Recognition of TsaE by a helical minibinder

The target was TsaE from Pseudomonadota, a protein that helps make the tRNA modification threonylcarbamoyladenosine.

Target sequence: MTKQVIFNNQTETEDFAKALALKLKPGNVIRLLGPLGSGKSVIARTIIKALGTKEKHIPSPTYTLVQAYDDTTTPIAHMDLYRLDDADEIFDLDIEYYLENGILLVEWPQIADIHLPKNCITIEFEPSTEDSDIRKATVSGIEI

Starting sequence of the 93-residue binder: SEDIEKIQEELEALEAEFEARLEQAPEEHEKEFEKFLKDVRDMREFVEDFVAKIEGMPEEEREREEKDIVVQMREDIRLLREDFDEFLEEIAQ

Here is the predicted structure of the unmutated complex.
């Protein structure tokens, strides 16, 4: 089922992500789509924090491709595939371990979609205006 | 470009700030300060590699790539400051 959600500010985005985190289980994959700066990182960081990491900083995986968290309730990998050139490069990121045993948060998943499960959770942000805190997203693959 | 140069200058200043704070950090928090500093250094390394990569691109492609990276890095720097400020508040209590 697909549902449109409106976030009036970052706090509402964070509240949504906390609620989503409560429903996540090993094997779940969250595809995060939308333009740069849309809210994808806020969703991912909030989920990682809500699942119990003790890390004080949640860096973007843009610069390292993957950030992994083993101190959470369930192992998490947070990936950003924006700069990948080939779908098969995702296997260099240990994706199979997280597909089987953990939670996978994937920003810019399109290049690797053929390797992701059919039942992914998808959050797709629309482009936003530069002067607005309002973000709109379409959510599918989970009831929340 | 001018936007990339400004980001490089900002990251250089952040690295210097975080190095100074790490030098003065309480022993019990040194690992956390090191992780913040590492993120800044990873960003600096990335942008240096990015600049070298785009030198060989056609002008249209180079401009598009720079715009995307500038937007991404500005957001990531904002979130880094947010985490850092929160961390400082926690250890002040």
């Amino acid at each position: 089922m697909t549902k449109q959600v409106i976030f009036n500010n970052q706090t509402e985005t964070e509240d949504f992500a906390k609620a989503l985190a409560l429903k996540l289980k090993p094997g779940n994959v969250i595809r995060l789509l939308g333009p740069l700066g849309s809210g994808k990182s806020v969703i991912a960081r909030t989920i990682i924090k809500a699942l119990g990491t003790k890390e004080k900083h949640i860096p973007s995986p843009t610069y390292t491709l993957v950030q992994a968290y083993d101190d959470t309730t369930t192992p998490i990998a947070h990936m950003d595939l924006y700069r990948l050139d080939d779908a098969d490069e995702i296997f260099d990121l240990d994706i199979e371990y997280y597909l089987e045993n953990g939670i996978l948060l994937v920003e810019w998943p399109q290049i690797a979609d053929i390797h992701l499960p059919k039942n992914c959770i998808t959050i797709e942000f629309e482009p936003s205006t530069e002067d607005s805190d309002i973000r709109k997203a379409t959510v599918s693959g989970i009831e929340i | 470009s001018e936007d990339i140069e400004k980001i490089q200058e900002e990251l250089e200043a952040l690295e210097a700030e975080f190095e100074a704070r790490l030098e003065q950090a309480p022993e019990e928090h040194e690992k956390e300060f090191e992780k913040f500093l590492k993120d800044v250094r990873d960003m600096r390394e990335f942008v240096e590699d990015f600049v070298a990569k785009i030198e060989g691109m056609p002008e249209e492609e180079r401009e598009r790539e720079e715009k995307d990276i500038v937007v991404q890095m500005r957001e990531d720097i904002r979130l880094l400051r947010e985490d850092f400020d929160e961390f400082l508040e926690e250890i002040a209590q």

The site consisted mostly of TsaE loops, including Leu36, the stretch from Lys54 to Thr64, and Tyr82 and Arg83, with Arg45 supplied by a helix. The starting binder met this surface with its second and third helices. All structures and binding effects described here were predicted by computation, and none was measured in a laboratory. Each mutant was made from the best design so far and compared with it.

1. E23A and L79Q together gave a predicted gain and were carried forward. Position 23, in helix 1, had no lasting target contact as either residue. In helix 3, Leu79 had rested against TsaE Arg45, and glutamine kept that contact while adding a hydrogen bond. An amide suits a guanidinium group, making L79Q the likelier contributor, although neither mutation was tested alone. Binder Asp83 meanwhile lost its salt bridge to target Lys49 and its hydrogen bond to the backbone of target Ile58.

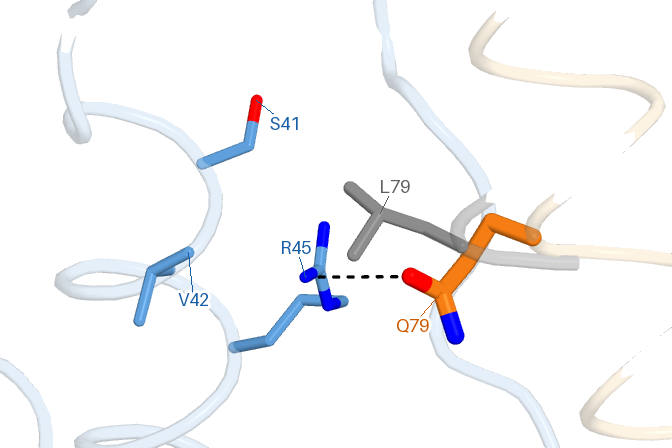
L79Q is shown with TsaE Ser41, Val42 and Arg45, with the old side chain gray, the new one orange and target residues blue. Throughout, dashed lines are the polar contacts of just the one model drawn; the discussion ignores those that don't recur across predictions.

2. E32A with M43F produced a large predicted loss. In helix 2, Glu32 had grazed target Lys56, and Met43 had lain against target Tyr63. A rigid ring may fit poorly where flexible methionine sat, but the mutant could not be placed reliably on TsaE, leaving the cause uncertain.

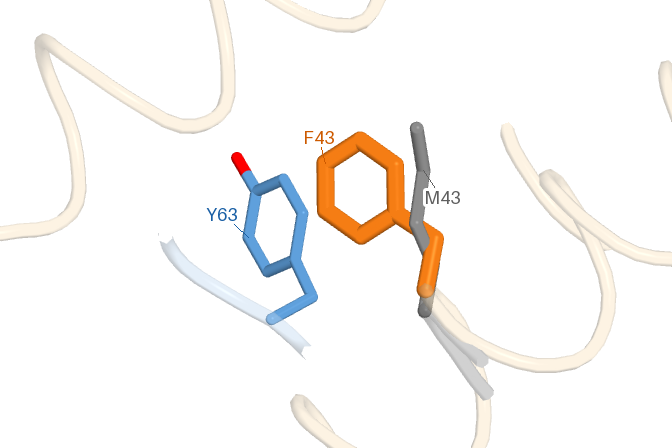
M43F is shown with TsaE Tyr63.

3. With E32H alone, predicted affinity increased, and the mutation was kept. Histidine settled against target Lys56, which glutamate had only brushed. The imidazole ring probably offered a better surface for the lysine's long hydrocarbon stem.

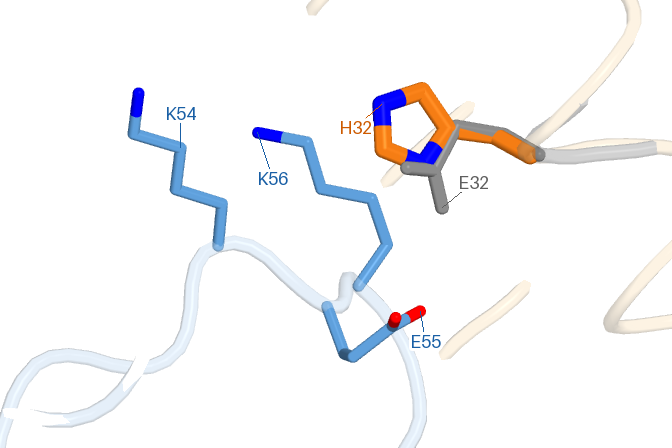
E32H is shown with TsaE Lys54, Glu55 and Lys56.

4. K35V left predicted affinity about the same and was not adopted. Lys35 in helix 2 had made both close contact and a salt bridge with target Glu55, whereas valine only skimmed target Glu55, His57 and Pro59. Binder Gln72 also slipped off target Leu36. The salt bridge apparently added little, as is common for ion pairs that compete with water.

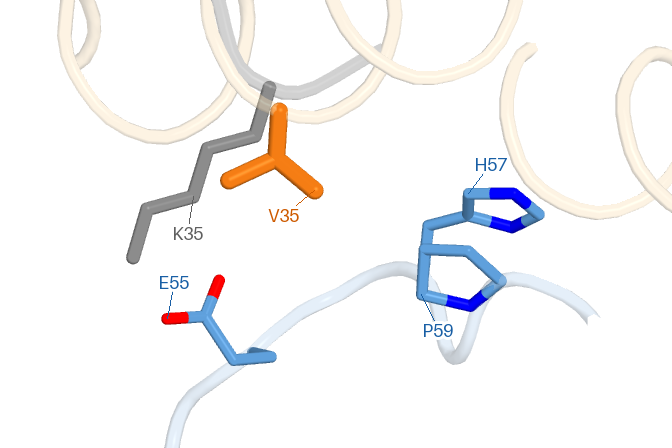
K35V is shown with TsaE Glu55, His57 and Pro59.

5. D83N made the modelled interaction much weaker. The helix 3 asparagine still touched and hydrogen-bonded to target His57, but hydrogen bonds disappeared between binder Asp76 and target Ser60 and between binder Gln79 and target Arg45. Because the mutation removed charge with little change in shape, it suggested that this basic region of TsaE favored a carboxylate.

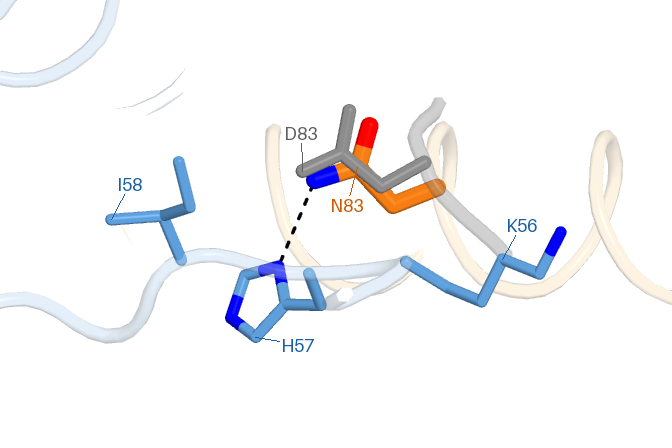
D83N is shown with TsaE Lys56, His57 and Ile58.

6. F46L with I69Y was computed to be strongly unfavorable. Phe46 in helix 2 had leaned on target Tyr63 and Arg83, while leucine only just reached target Thr64. In helix 3, Ile69 had grazed target Thr62, and tyrosine instead met Tyr63. Binder Gln72 and Asp83 gained contacts, but binder Asp39 lost its hydrogen bond to target His57 and its contact with Pro59. The additions on helix 3 apparently could not offset the loosening of helix 2.

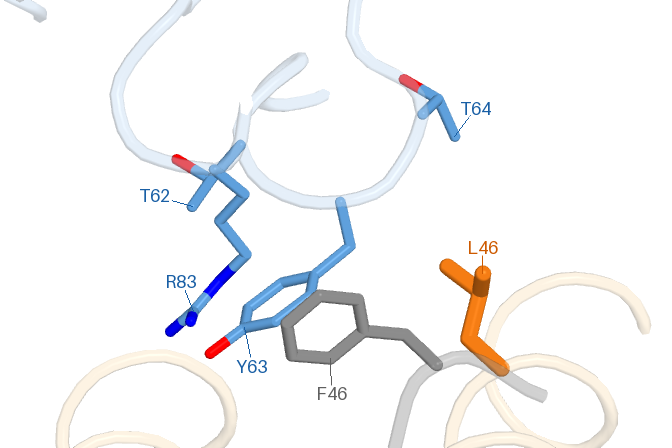
F46L is shown with TsaE Thr62, Tyr63, Thr64 and Arg83.

7. After E65M and E90R, both in helix 3, predicted affinity decreased. Position 65 had no persistent partner before or after. Glu90 had formed a salt bridge with target Lys56, and arginine put a positive charge beside that lysine, making repulsion the plausible explanation.

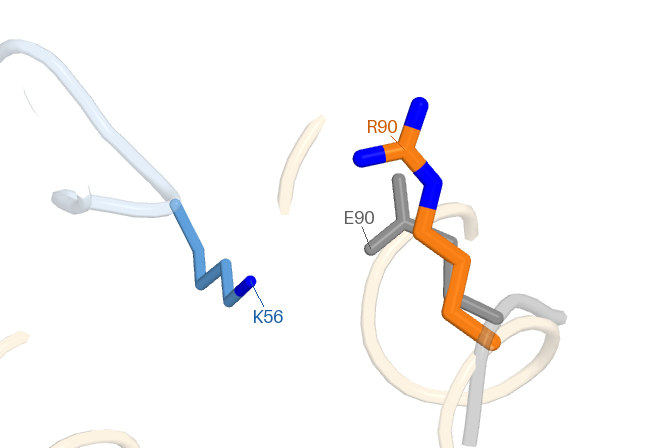
E90R is shown with TsaE Lys56.

8. F46E and Q72N brought a large predicted loss. Glu46 retained contact with target Tyr63 but not Arg83, and the shorter Asn72 in helix 3 scarcely reached target Leu36. The binder shifted, gaining polar contacts with target Gln10 and Lys49 while its Asp39 lost the hydrogen bond to target His57. A carboxylate may have been a poor substitute for an aromatic face, but the two mutations' effects were not separated.

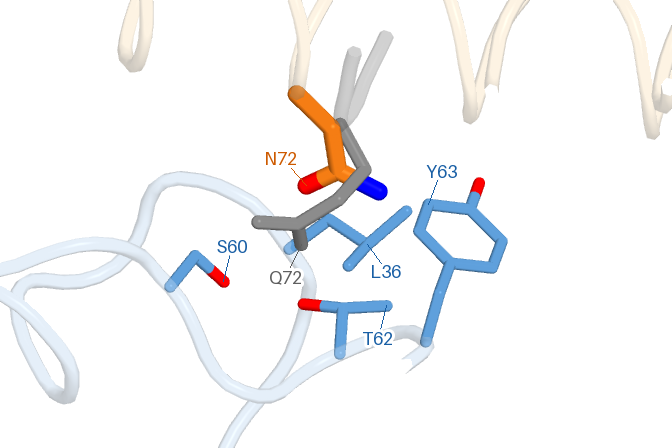
Q72N is shown with TsaE Leu36, Ser60, Thr62 and Tyr63.

9. E30K was computed to be neutral and was set aside. Neither side chain at this helix 2 position engaged TsaE, which probably explained the tolerance of a charge reversal. Binder Asp83 regained a salt bridge with target Arg45 without evident benefit.

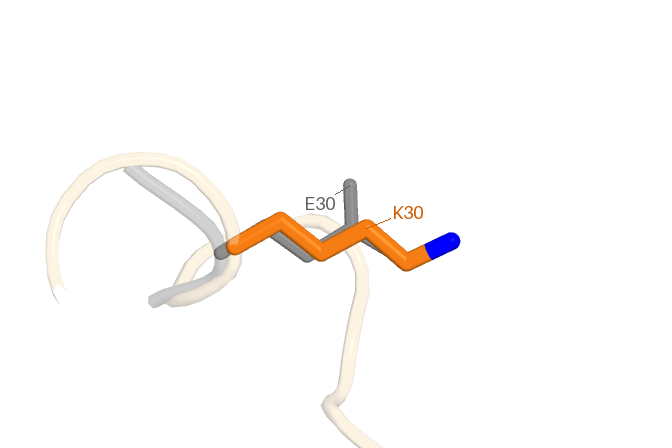
E30K is shown with no target residue near enough to draw.

10. Combining K31H with K35V made the modelled interaction stronger, and both were carried forward. Lys31 in helix 2 had lacked a stable partner, but histidine lay against target Glu55 and hydrogen-bonded to it. Val35 again gave up the salt bridge to that glutamate. Since K35V alone had changed little, the predicted gain pointed to His31, at least in the presence of valine.

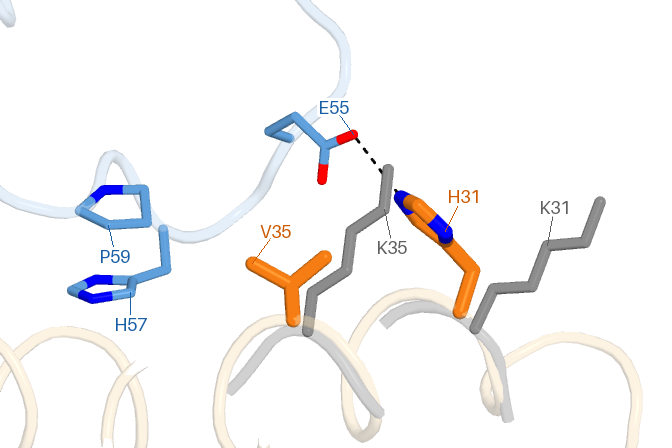
K31H and K35V are shown with TsaE Glu55, His57 and Pro59.

11. M43F with D76N sharply decreased predicted affinity. Phe43 touched target Tyr63, as methionine had. Asp76 in helix 3 had hydrogen-bonded to that tyrosine, whereas asparagine made only glancing contact with it and target Ser60. Binder Met73 also left Tyr63, and binder Asp42 left target Thr64. Either the bulkier ring or the weaker hydrogen-bond acceptor could have disturbed this cluster.

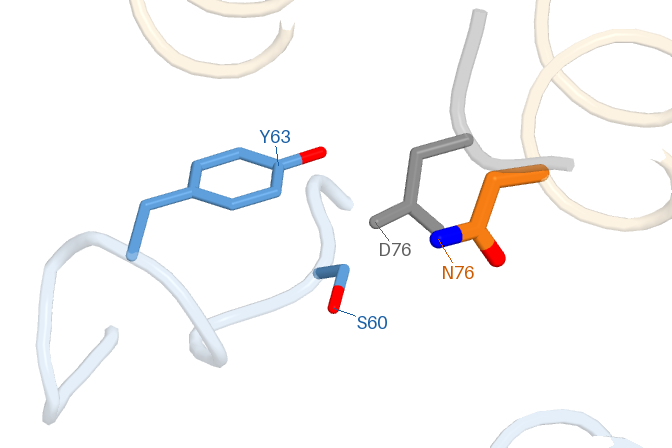
D76N is shown with TsaE Ser60 and Tyr63.

12. E2R and V47A gave no clear predicted change and were not kept. These positions, in helices 1 and 2, made no sustained target contact in either form. Binder Gln72 returned to target Leu36, apparently to little effect.

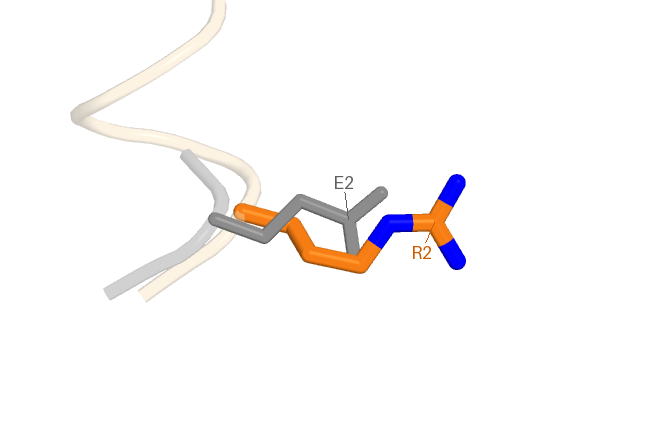
E2R is shown with no target residue near enough to draw.

13. With P26R and F50L, the modelled interaction stayed much the same, and the best design so far stood. Neither loop position 26 nor helix 2 position 50 engaged TsaE before or after, although binder Gln72 again met target Leu36.

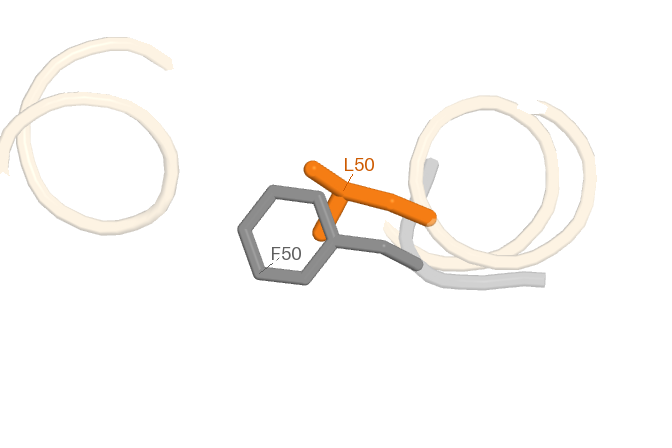
F50L is shown with no target residue near enough to draw.

14. D76Q with F87Y was computed to be highly unfavorable. Tyr87 in helix 3 preserved phenylalanine's contact with target Lys56. Gln76 still touched target Tyr63 but hydrogen-bonded to Ser60 instead. Binder Val71 lost target Leu36, and binder Lys53 approached the similarly charged target Arg83. As in mutant 11, a large predicted loss accompanied removal of the bond between carboxylate and tyrosine, suggesting its importance without isolating it.

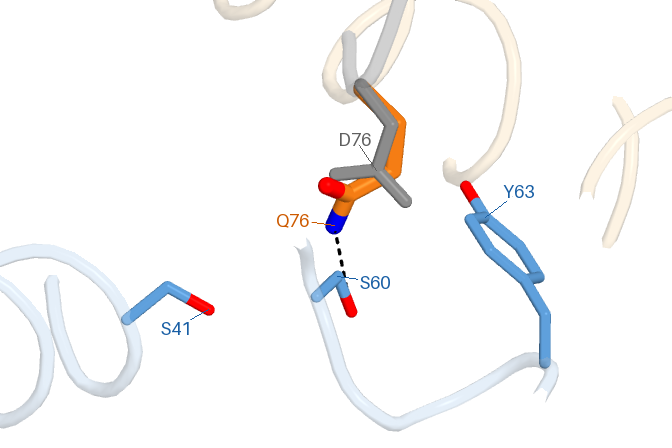
D76Q is shown with TsaE Ser41, Ser60 and Tyr63.

15. F36K and L80T led to a large predicted loss. Phe36 in helix 2 and Leu80 in helix 3 had both pressed against target His57. A charged chain and a small polar one probably removed that nonpolar support and may have disturbed packing between the helices, but no dependable bound arrangement emerged to confirm this.

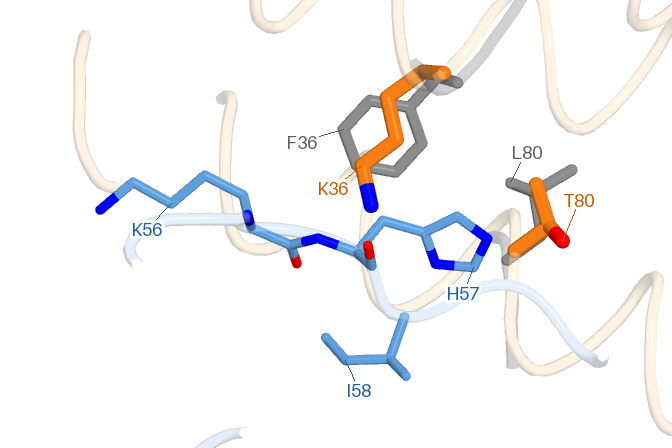
F36K and L80T are shown with TsaE Lys56, His57 and Ile58, with the mutant laid onto the earlier design's pose.

16. E65L and D68S left predicted affinity essentially unchanged and were not retained. Glu65, which by now formed a salt bridge with target Arg83, gave way to a leucine without a partner. Nearby in helix 3, Ser68 lost aspartate's hydrogen bond to target Tyr82 and merely brushed target Leu36, which binder Gln72 contacted again. These polar links appeared dispensable.

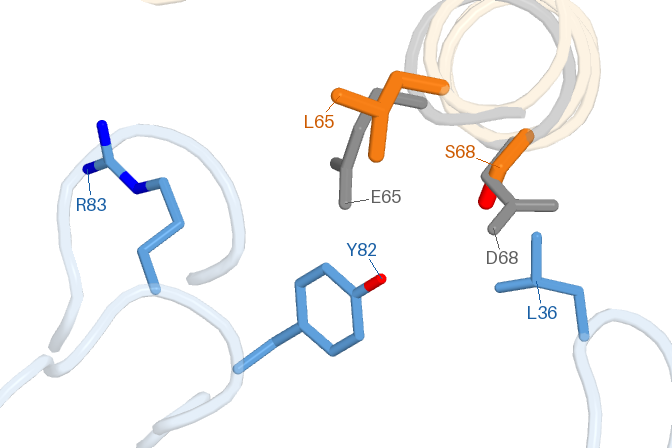
E65L and D68S are shown with TsaE Leu36, Tyr82 and Arg83.

17. When F46L was paired with Q72N, the modelled interaction became weaker. Leu46 touched target Thr62 and Arg83 as well as Tyr63, and Asn72 sat more closely against target Leu36 than glutamine had. Binder Met43 and Met73, however, lost Tyr63, which instead met binder Asp42 and Glu45. Exchanging nonpolar neighbors for acidic ones may have suited the ring poorly.

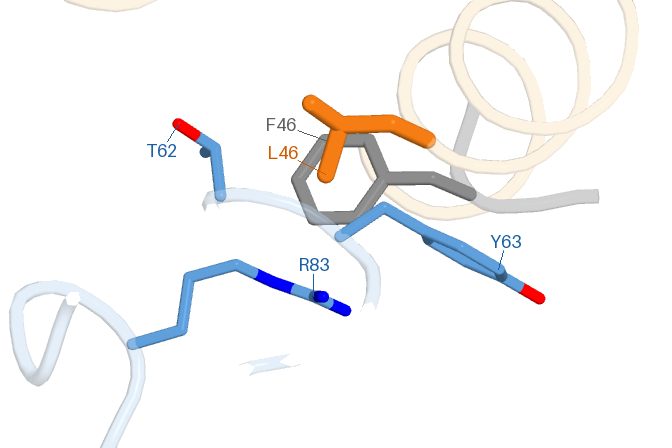
F46L is shown with TsaE Thr62, Tyr63 and Arg83.

18. H31F with F46Y greatly decreased predicted affinity. Phe31 remained against target Glu55 but could not supply histidine's hydrogen bond. Tyr46 kept the contact with target Tyr63 and added one with Arg83. The missing bond or the cost of accommodating a new hydroxyl could have contributed, though the contacts did not clearly explain so large an effect.

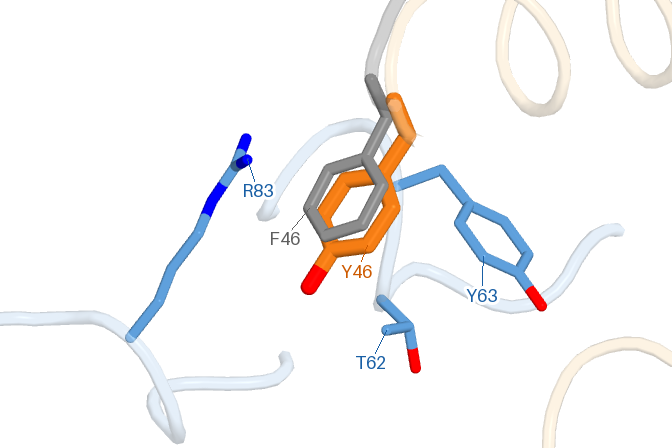
F46Y is shown with TsaE Thr62, Tyr63 and Arg83.

19. I54T brought neither a predicted gain nor a loss and was not adopted. This helix 2 position had no regular target contact with either side chain. Elsewhere, binder Val35 met target His57, and binder Gln72 replaced Val71 against target Leu36.

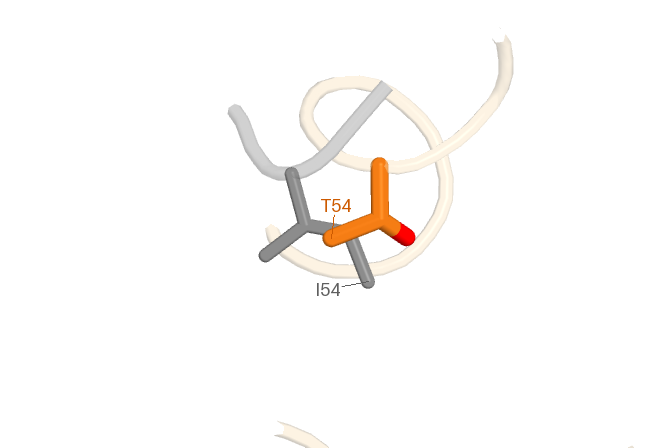
I54T is shown with no target residue near enough to draw.

The best design overall was mutant 10, carrying E23A, K31H, E32H, K35V and L79Q. Its interface was modelled with confidence, and it represented a large predicted gain over the start.

Final sequence: SEDIEKIQEELEALEAEFEARLAQAPEEHEHHFEVFLKDVRDMREFVEDFVAKIEGMPEEEREREEKDIVVQMREDIRQLREDFDEFLEEIAQ

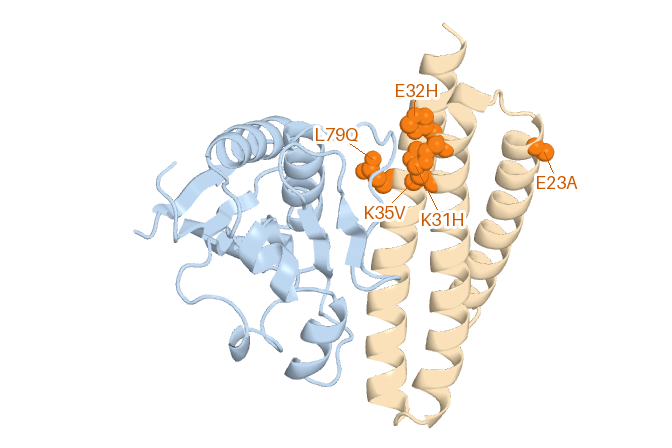
The final complex is shown with TsaE pale blue, the binder pale orange and side chains that differ from the start as orange spheres.

Taken together, the predictions favored a binder that surrounded TsaE His57 and Tyr63 with nonpolar side chains and hydrogen-bonding carboxylates. Binder Phe36, Leu80, Asp39 and Asp83 served the histidine, while Met43, Phe46, Met73 and Asp76 served the tyrosine. The case for a negative charge at position 83 rested on a single mutation tested alone, whereas the other assignments came from paired mutations or contacts only. Around this center, the models favored histidines at binder positions 31 and 32 against target Glu55 and Lys56, and probably glutamine at 79 beside target Arg45 and an acid at 90 beside Lys56.

The predictions argued against neutralizing binder Asp83 or Asp76, placing a positive charge at 90, or making 36 and 80 polar. Every mutant that replaced Phe46 or put phenylalanine at 43 was also computed to be unfavorable. By contrast, the polar contacts of binder positions 35, 65 and 68 could be surrendered at little predicted cost.